# Fitting a minibinder to a hydrolase

A phenylalanine on one of this hydrolase's helices stood out in the binding site, with several side chains of a 72-residue minibinder gathered around it. All structures and binding outcomes here were computed, and none was measured experimentally.

Target: MAKATPEGKVKKKLLDFLKSLGGDCFFYMPVQNGMGQTGIPDVMAIIKGVPFAFECKATPKQHPTVLQAYALDRIHRACGFAWVVDNESVELAEKMIWAIIESVDEGGEYLNADDLEEFARSDVTGVLYRWKDKLEVMEFEDGTCSQG

Starting binder: MLEEYAKQIREAVEAGDMERVKEAAEKMMEELRRRGRPERAEILKEAVRLYEKRGPNAVFQLLTVVMALLMQ

Predicted complex (target, then binder):
Amino acid sequence: MAKATPEGKVKKKLLDFLKSLGGDCFFYMPVQNGMGQTGIPDVMAIIKGVPFAFECKATPKQHPTVLQAYALDRIHRACGFAWVVDNESVELAEKMIWAIIESVDEGGEYLNADDLEEFARSDVTGVLYRWKDKLEVMEFEDGTCSQG
Amino acid sequence: MLEEYAKQIREAVEAGDMERVKEAAEKMMEELRRRGRPERAEILKEAVRLYEKRGPNAVFQLLTVVMALLMQ
């Protein structure tokens, strides 16, 4: 009996939603078995030109690993939308995605485009505060832009 | 201004001050409603409720929703 894990069920629900977006969404599931970059999010997507990354967790009590948090932070700093998805937050992610699609479809100006960049750049410290001690093992002090 | 309220939410999260998060989020919700976006105000409300329930475990989800809603 090969049943999906609880995390796999969350991932399936997300992927079913992304598939429902049809041509508006391209998504990709990087391999995370140690052959490539470690900590890469479970699902990478482009939705109406907007980049998303999703780390799937079985429950709200699970946190990204240090390597996963590093990857999510780099995506956030590049003004991508990084999201930790679990069994209680997947529907909120869907609603957020629909709001973004609506904004793009309306052709609205990104009135806060400079503020978006400022938010991502200046707010990253707050997002990382809880993981600071764990991220120090990754030797962030030398300013390395990527692993390796 | 939405960016001002977003900064206030981020600062309140960093301070661990739940009441300040709720106050700043209410201001952002009011502005979203004023801009004719009541459904987006509800999305933010849901994100804040998640943060109230989980505390730090939902910080990333809250901040990502706030960032998404700046894309007006």

Binder helix 4 lay across the target's Phe81, Trp83 and Met96, helix 1 met the target's Phe119, and helix 3 supplied salt bridges. Each step tested one binder mutation against the best design so far.

## Helix 1 and the face of helix 4

R10A appeared to compromise predicted binding severely. Arg10, in helix 1, had rested against the target's Phe119, whereas alanine touched Val124 instead. Two salt bridges elsewhere also disappeared. The long arginine probably helped seat this helix, and the starting design stayed.

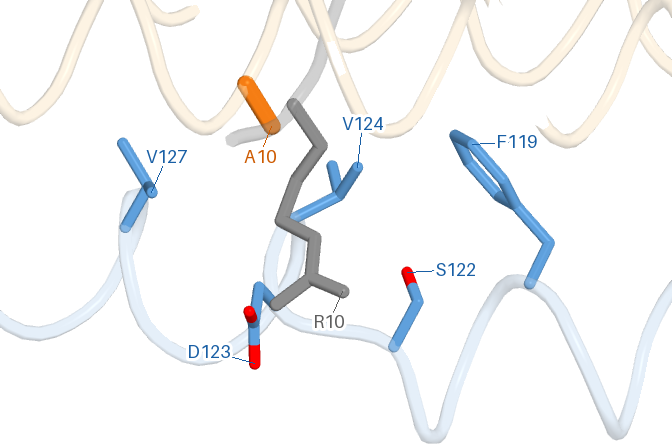
R10A near the target's Phe119 and Val124, with the old side chain gray, the new one orange and target residues blue. These views use one predicted model apiece and draw its polar contacts as dashes; some don't hold up in repeat predictions, and the text doesn't count them.

V65L, in helix 4, was predicted to bind more loosely than the starting design and was dropped. Valine had touched the target's Trp83 and Met96. Leucine kept Met96 but traded Trp83 for Leu92, suggesting that the shorter side chain fitted the tryptophan better.

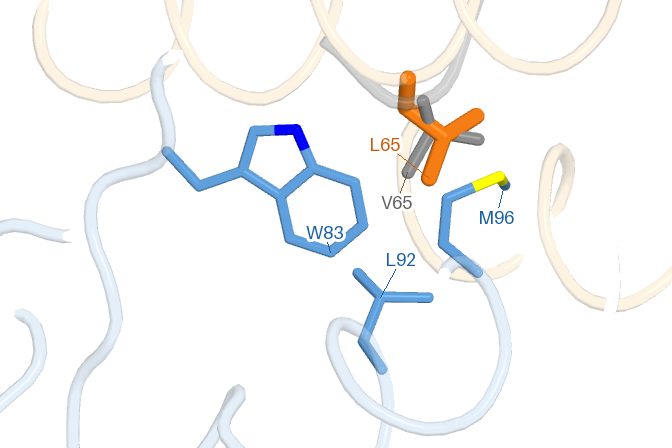
V65L with the target's Trp83, Leu92 and Met96.

When L63F was modeled, the complex was stabilized. At this helix 4 position, leucine had reached only the target's Phe119, while phenylalanine also met His76, Ser122 and Val124. The broader ring plausibly covered more surface, and it was carried forward.

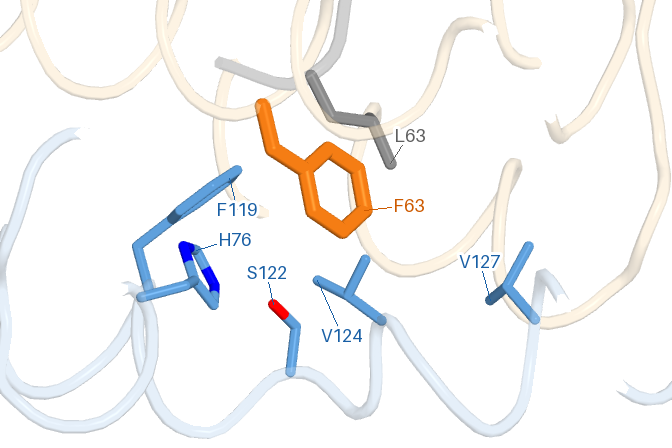
L63F with the target's His76, Phe119, Ser122 and Val124.

The F60L variant's predicted grip was tighter than before, so it joined L63F. One turn earlier in the helix, leucine kept the target's Leu72 and Ala82, gained His76, and gave up Asp73, Val84 and Val124. Binder Lys7 also gained a salt bridge to the target's Glu118. A compact side chain may have let the helix settle better.

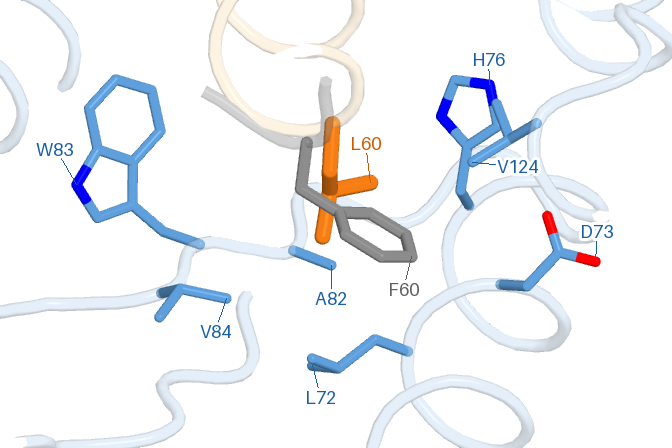
F60L with the target's Leu72, His76, Ala82 and Val124.

M71R, just past helix 4, strongly disfavored modeled binding and was discarded. Methionine had nestled among the target's Phe81, Ile100 and Tyr110, with a backbone hydrogen bond to Ser103. Arginine retained only Tyr110, probably because its charge suited that greasy pocket poorly.

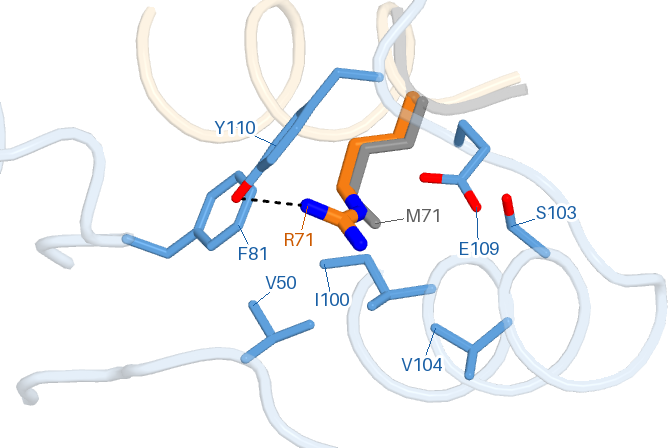
M71R with the target's Phe81, Ile100, Ser103 and Tyr110.

A68V appeared to weaken predicted binding sharply, so alanine stayed. Both side chains touched the target's Phe81, Met96 and Ile100, but with valine, polar contacts elsewhere were lost. Its two extra methyl groups may have wedged helix 4 away from a surface with little spare room.

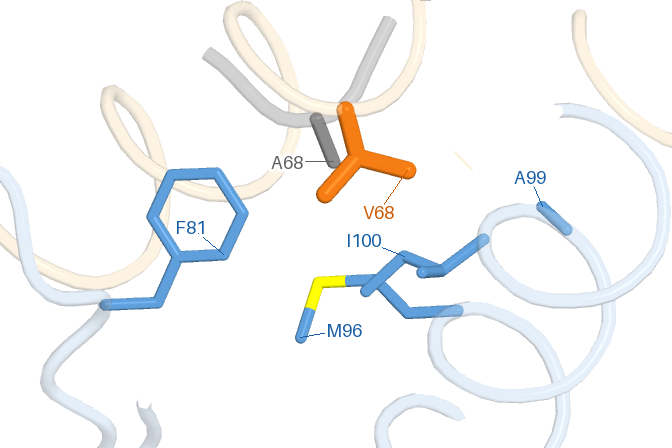
A68V with the target's Phe81, Met96 and Ile100.

## Helix 3, the Phe119 patch and the His76 pocket

L50A was predicted to bind far more loosely than the best design so far and was rejected. Leu50, in helix 3, had only grazed the target's Ser89 and Leu92, and alanine made no lasting contact. That hardly explained the size of the loss, though leucine may have supported the binder's own fold.

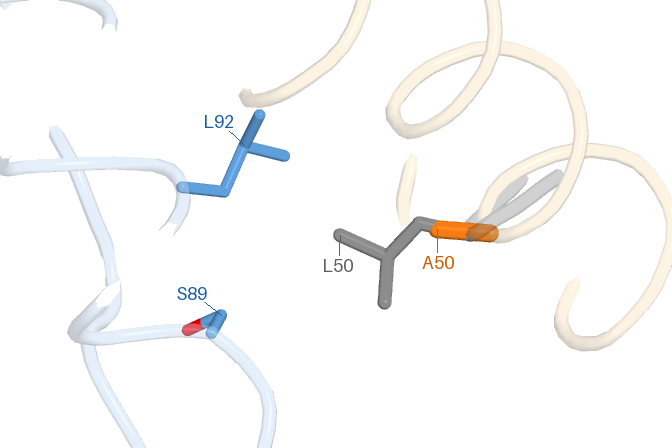
L50A with the target's Ser89 and Leu92.

When A6L was modeled, the complex was greatly destabilized, and the mutation was dropped. Leucine touched the target's Phe119 as alanine had, but binder Arg10 lost that ring and took over Lys7's salt bridge to the target's Glu118. Extra bulk in helix 1 seemed to displace a useful neighbor.

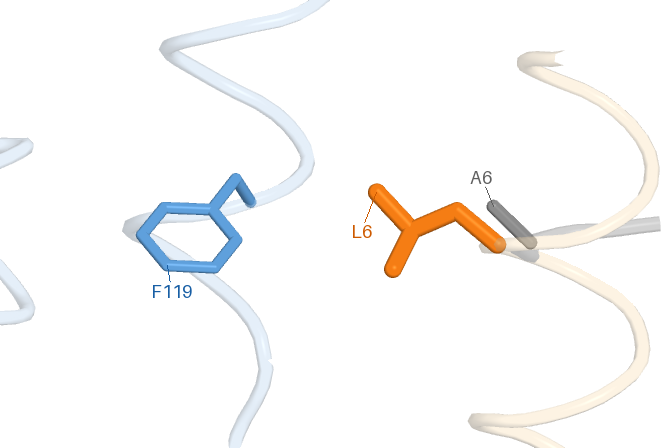
A6L with the target's Phe119.

The M67K variant had a tighter computed grip and became the best design so far. In helix 4, lysine kept methionine's contacts with the target's His76, Phe81, Leu116 and Phe119, losing Cys79. It added hydrogen bonds to the His76 side chain and the backbones of His76 and Gly80. Lysine likely suited this pocket because its hydrocarbon stem filled the nonpolar part while its amine found polar partners.

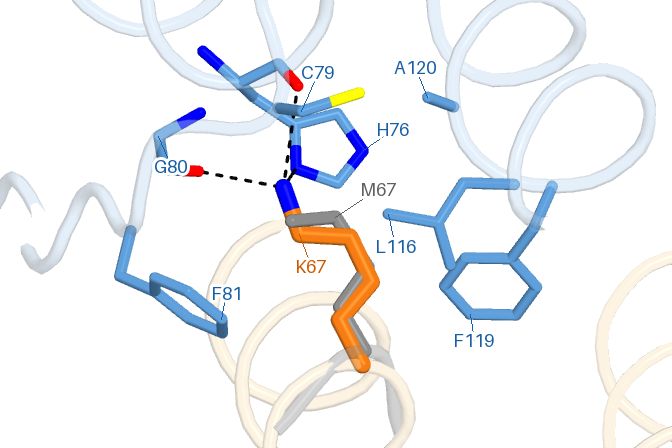
M67K with the target's His76, Gly80, Phe81 and Phe119.

## The rim of the interface

N57Y, early in helix 4, had a roughly neutral influence on predicted binding and was not kept. Asparagine had touched the target's His63, and tyrosine extended to Trp131 and Lys132 as well. Covering more of this edge apparently earned little.

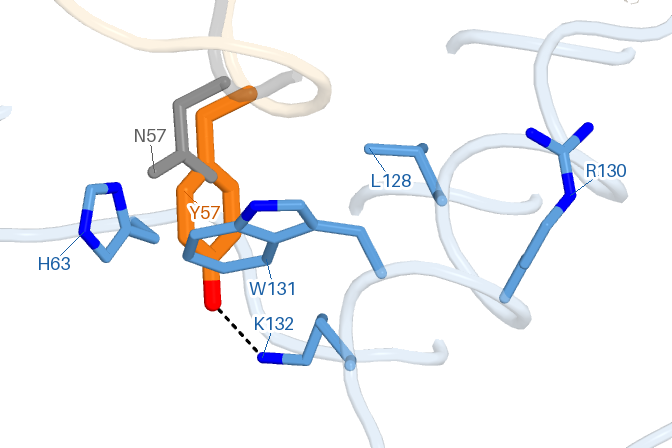
N57Y with the target's His63, Trp131 and Lys132.

E46L appeared to compromise modeled binding, so glutamate remained in helix 3. Leucine still lay against the target's Leu92 and Lys95 but could not form glutamate's salt bridge to Lys95. That missing charge pair was the likeliest cause.

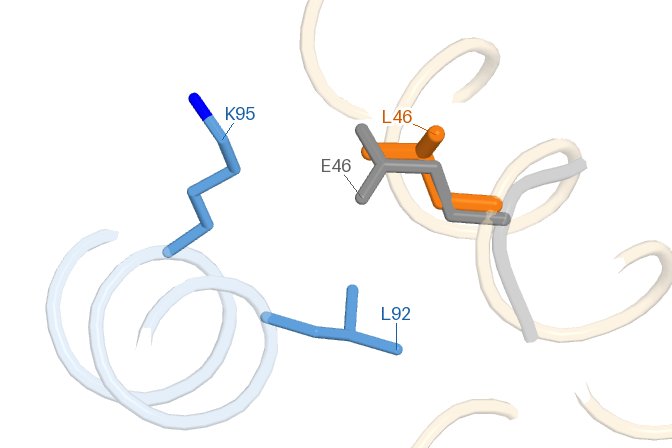
E46L with the target's Leu92 and Lys95.

E3P was probably indistinguishable in predicted binding from the best design so far, which stayed. Glu3 had no persistent target partner by then, and proline brushed the target's Asp115. Proline is often tolerated in a helix's first turn, which may explain why so little changed.

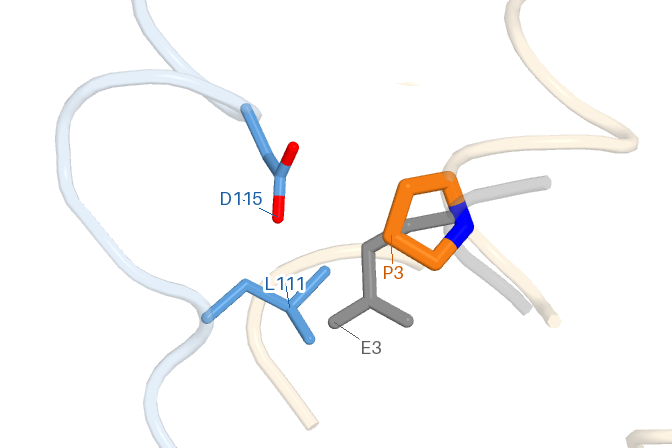
E3P with the target's Leu111 and Asp115.

## The strand edge and neighboring helices

When Q61A was modeled, the complex was strongly destabilized, so glutamine stayed in helix 4. Alanine still touched the target's Trp83 but lost the hydrogen bond to the Val84 backbone. That bond probably helped hold the helix in register along the strand.

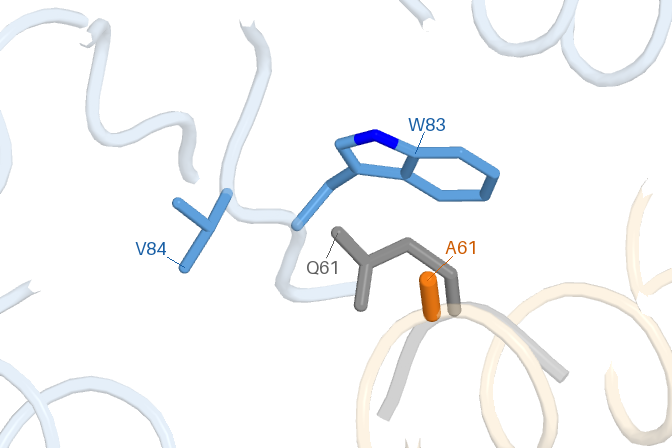
Q61A with the target's Trp83 and Val84.

The A6W variant's predicted grip was looser than before, and it too was set aside. Alanine had only skimmed the target's Phe119, while tryptophan spread over Glu118, Phe119 and Ser122. However, binder Arg10 and Phe63 both lost Phe119. As with leucine here, a larger residue seemed to crowd out better contacts.

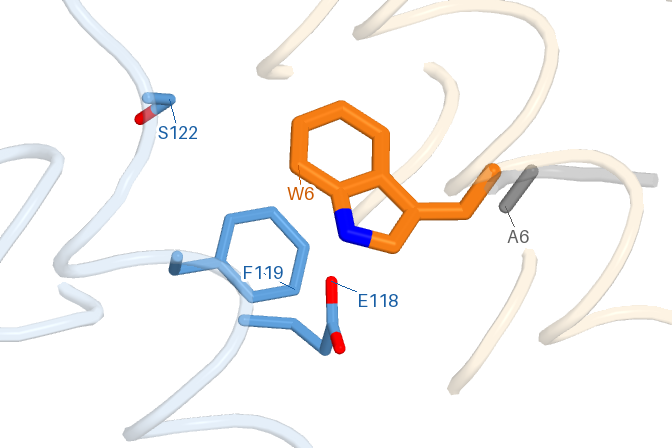
A6W with the target's Glu118, Phe119 and Ser122.

L60Y strongly disfavored computed binding, and leucine was retained. Tyrosine kept the target's Leu72 but left His76 and Ala82 for Val124 and Leu128. Together with the earlier phenylalanine, this suggested that aromatic rings fitted this recess less well than leucine.

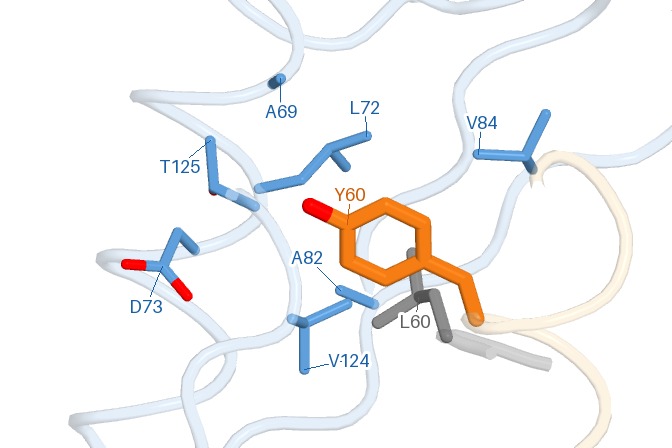
L60Y with the target's Leu72, Ala82 and Val124.

I43G appeared to damage predicted binding badly and was discarded. Isoleucine had leaned on the target's Lys95, whereas glycine made only faint contact with Leu92, Lys95 and Met96. Binder Glu46 also lost its salt bridge to Lys95. Glycine probably both left a gap and loosened helix 3.

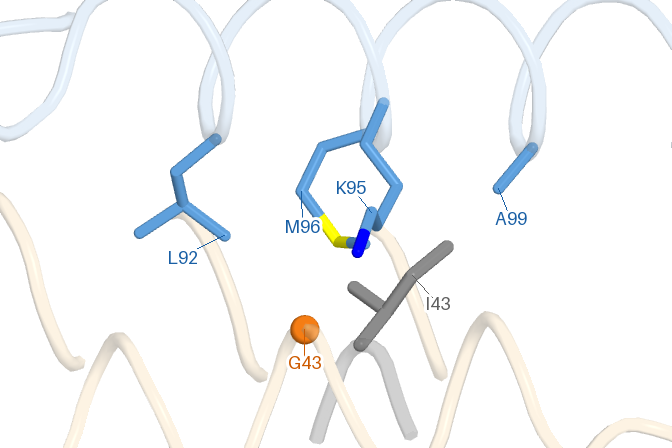
I43G with the target's Leu92, Lys95 and Met96.

## The interface as a whole

The best design overall combined F60L, L63F and M67K. It was predicted to bind far better than the start, with a confidently modeled interface.

Final binder: MLEEYAKQIREAVEAGDMERVKEAAEKMMEELRRRGRPERAEILKEAVRLYEKRGPNAVLQLFTVVKALLMQ

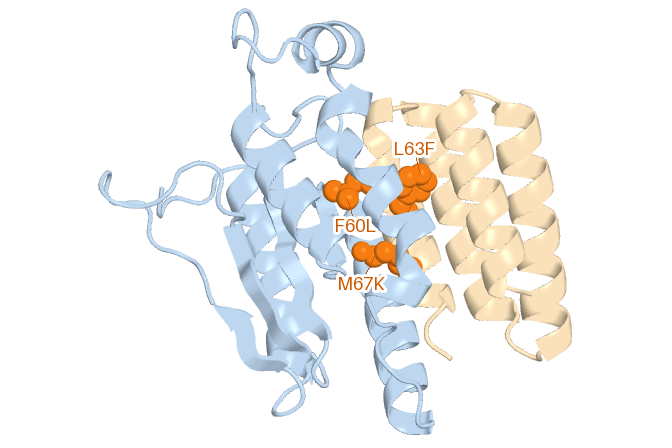
The final complex, with the target pale blue, the binder pale orange and side chains that differ from the start as orange spheres.

The predictions favored a closely fitted helix 4. That meant leucine at binder position 60 against the target's Leu72, His76 and Ala82, phenylalanine at 63 beside Phe119, and compact Val65 and Ala68. Binder Met71 suited the nonpolar pocket around the target's Phe81, Ile100 and Tyr110.

Polar side chains were favored where they had specific partners. Binder Gln61 bonded to the target's Val84 backbone, Lys67 to His76 and Gly80, and Glu46 to Lys95. Binder Arg10 did better than alanine beside the target's Glu118 and Phe119, and helix 3 preferred to keep its hydrophobic Ile43 and Leu50. Binder positions 3 and 57 tolerated the one mutation tried at each.

The predictions argued against enlarging binder positions 6, 65 or 68, placing an aromatic ring at 60 or arginine at 71, and trimming back 10, 43, 50 or 61. Above all, they favored side chains that fitted without displacing their neighbors, even where a larger one touched more of the target.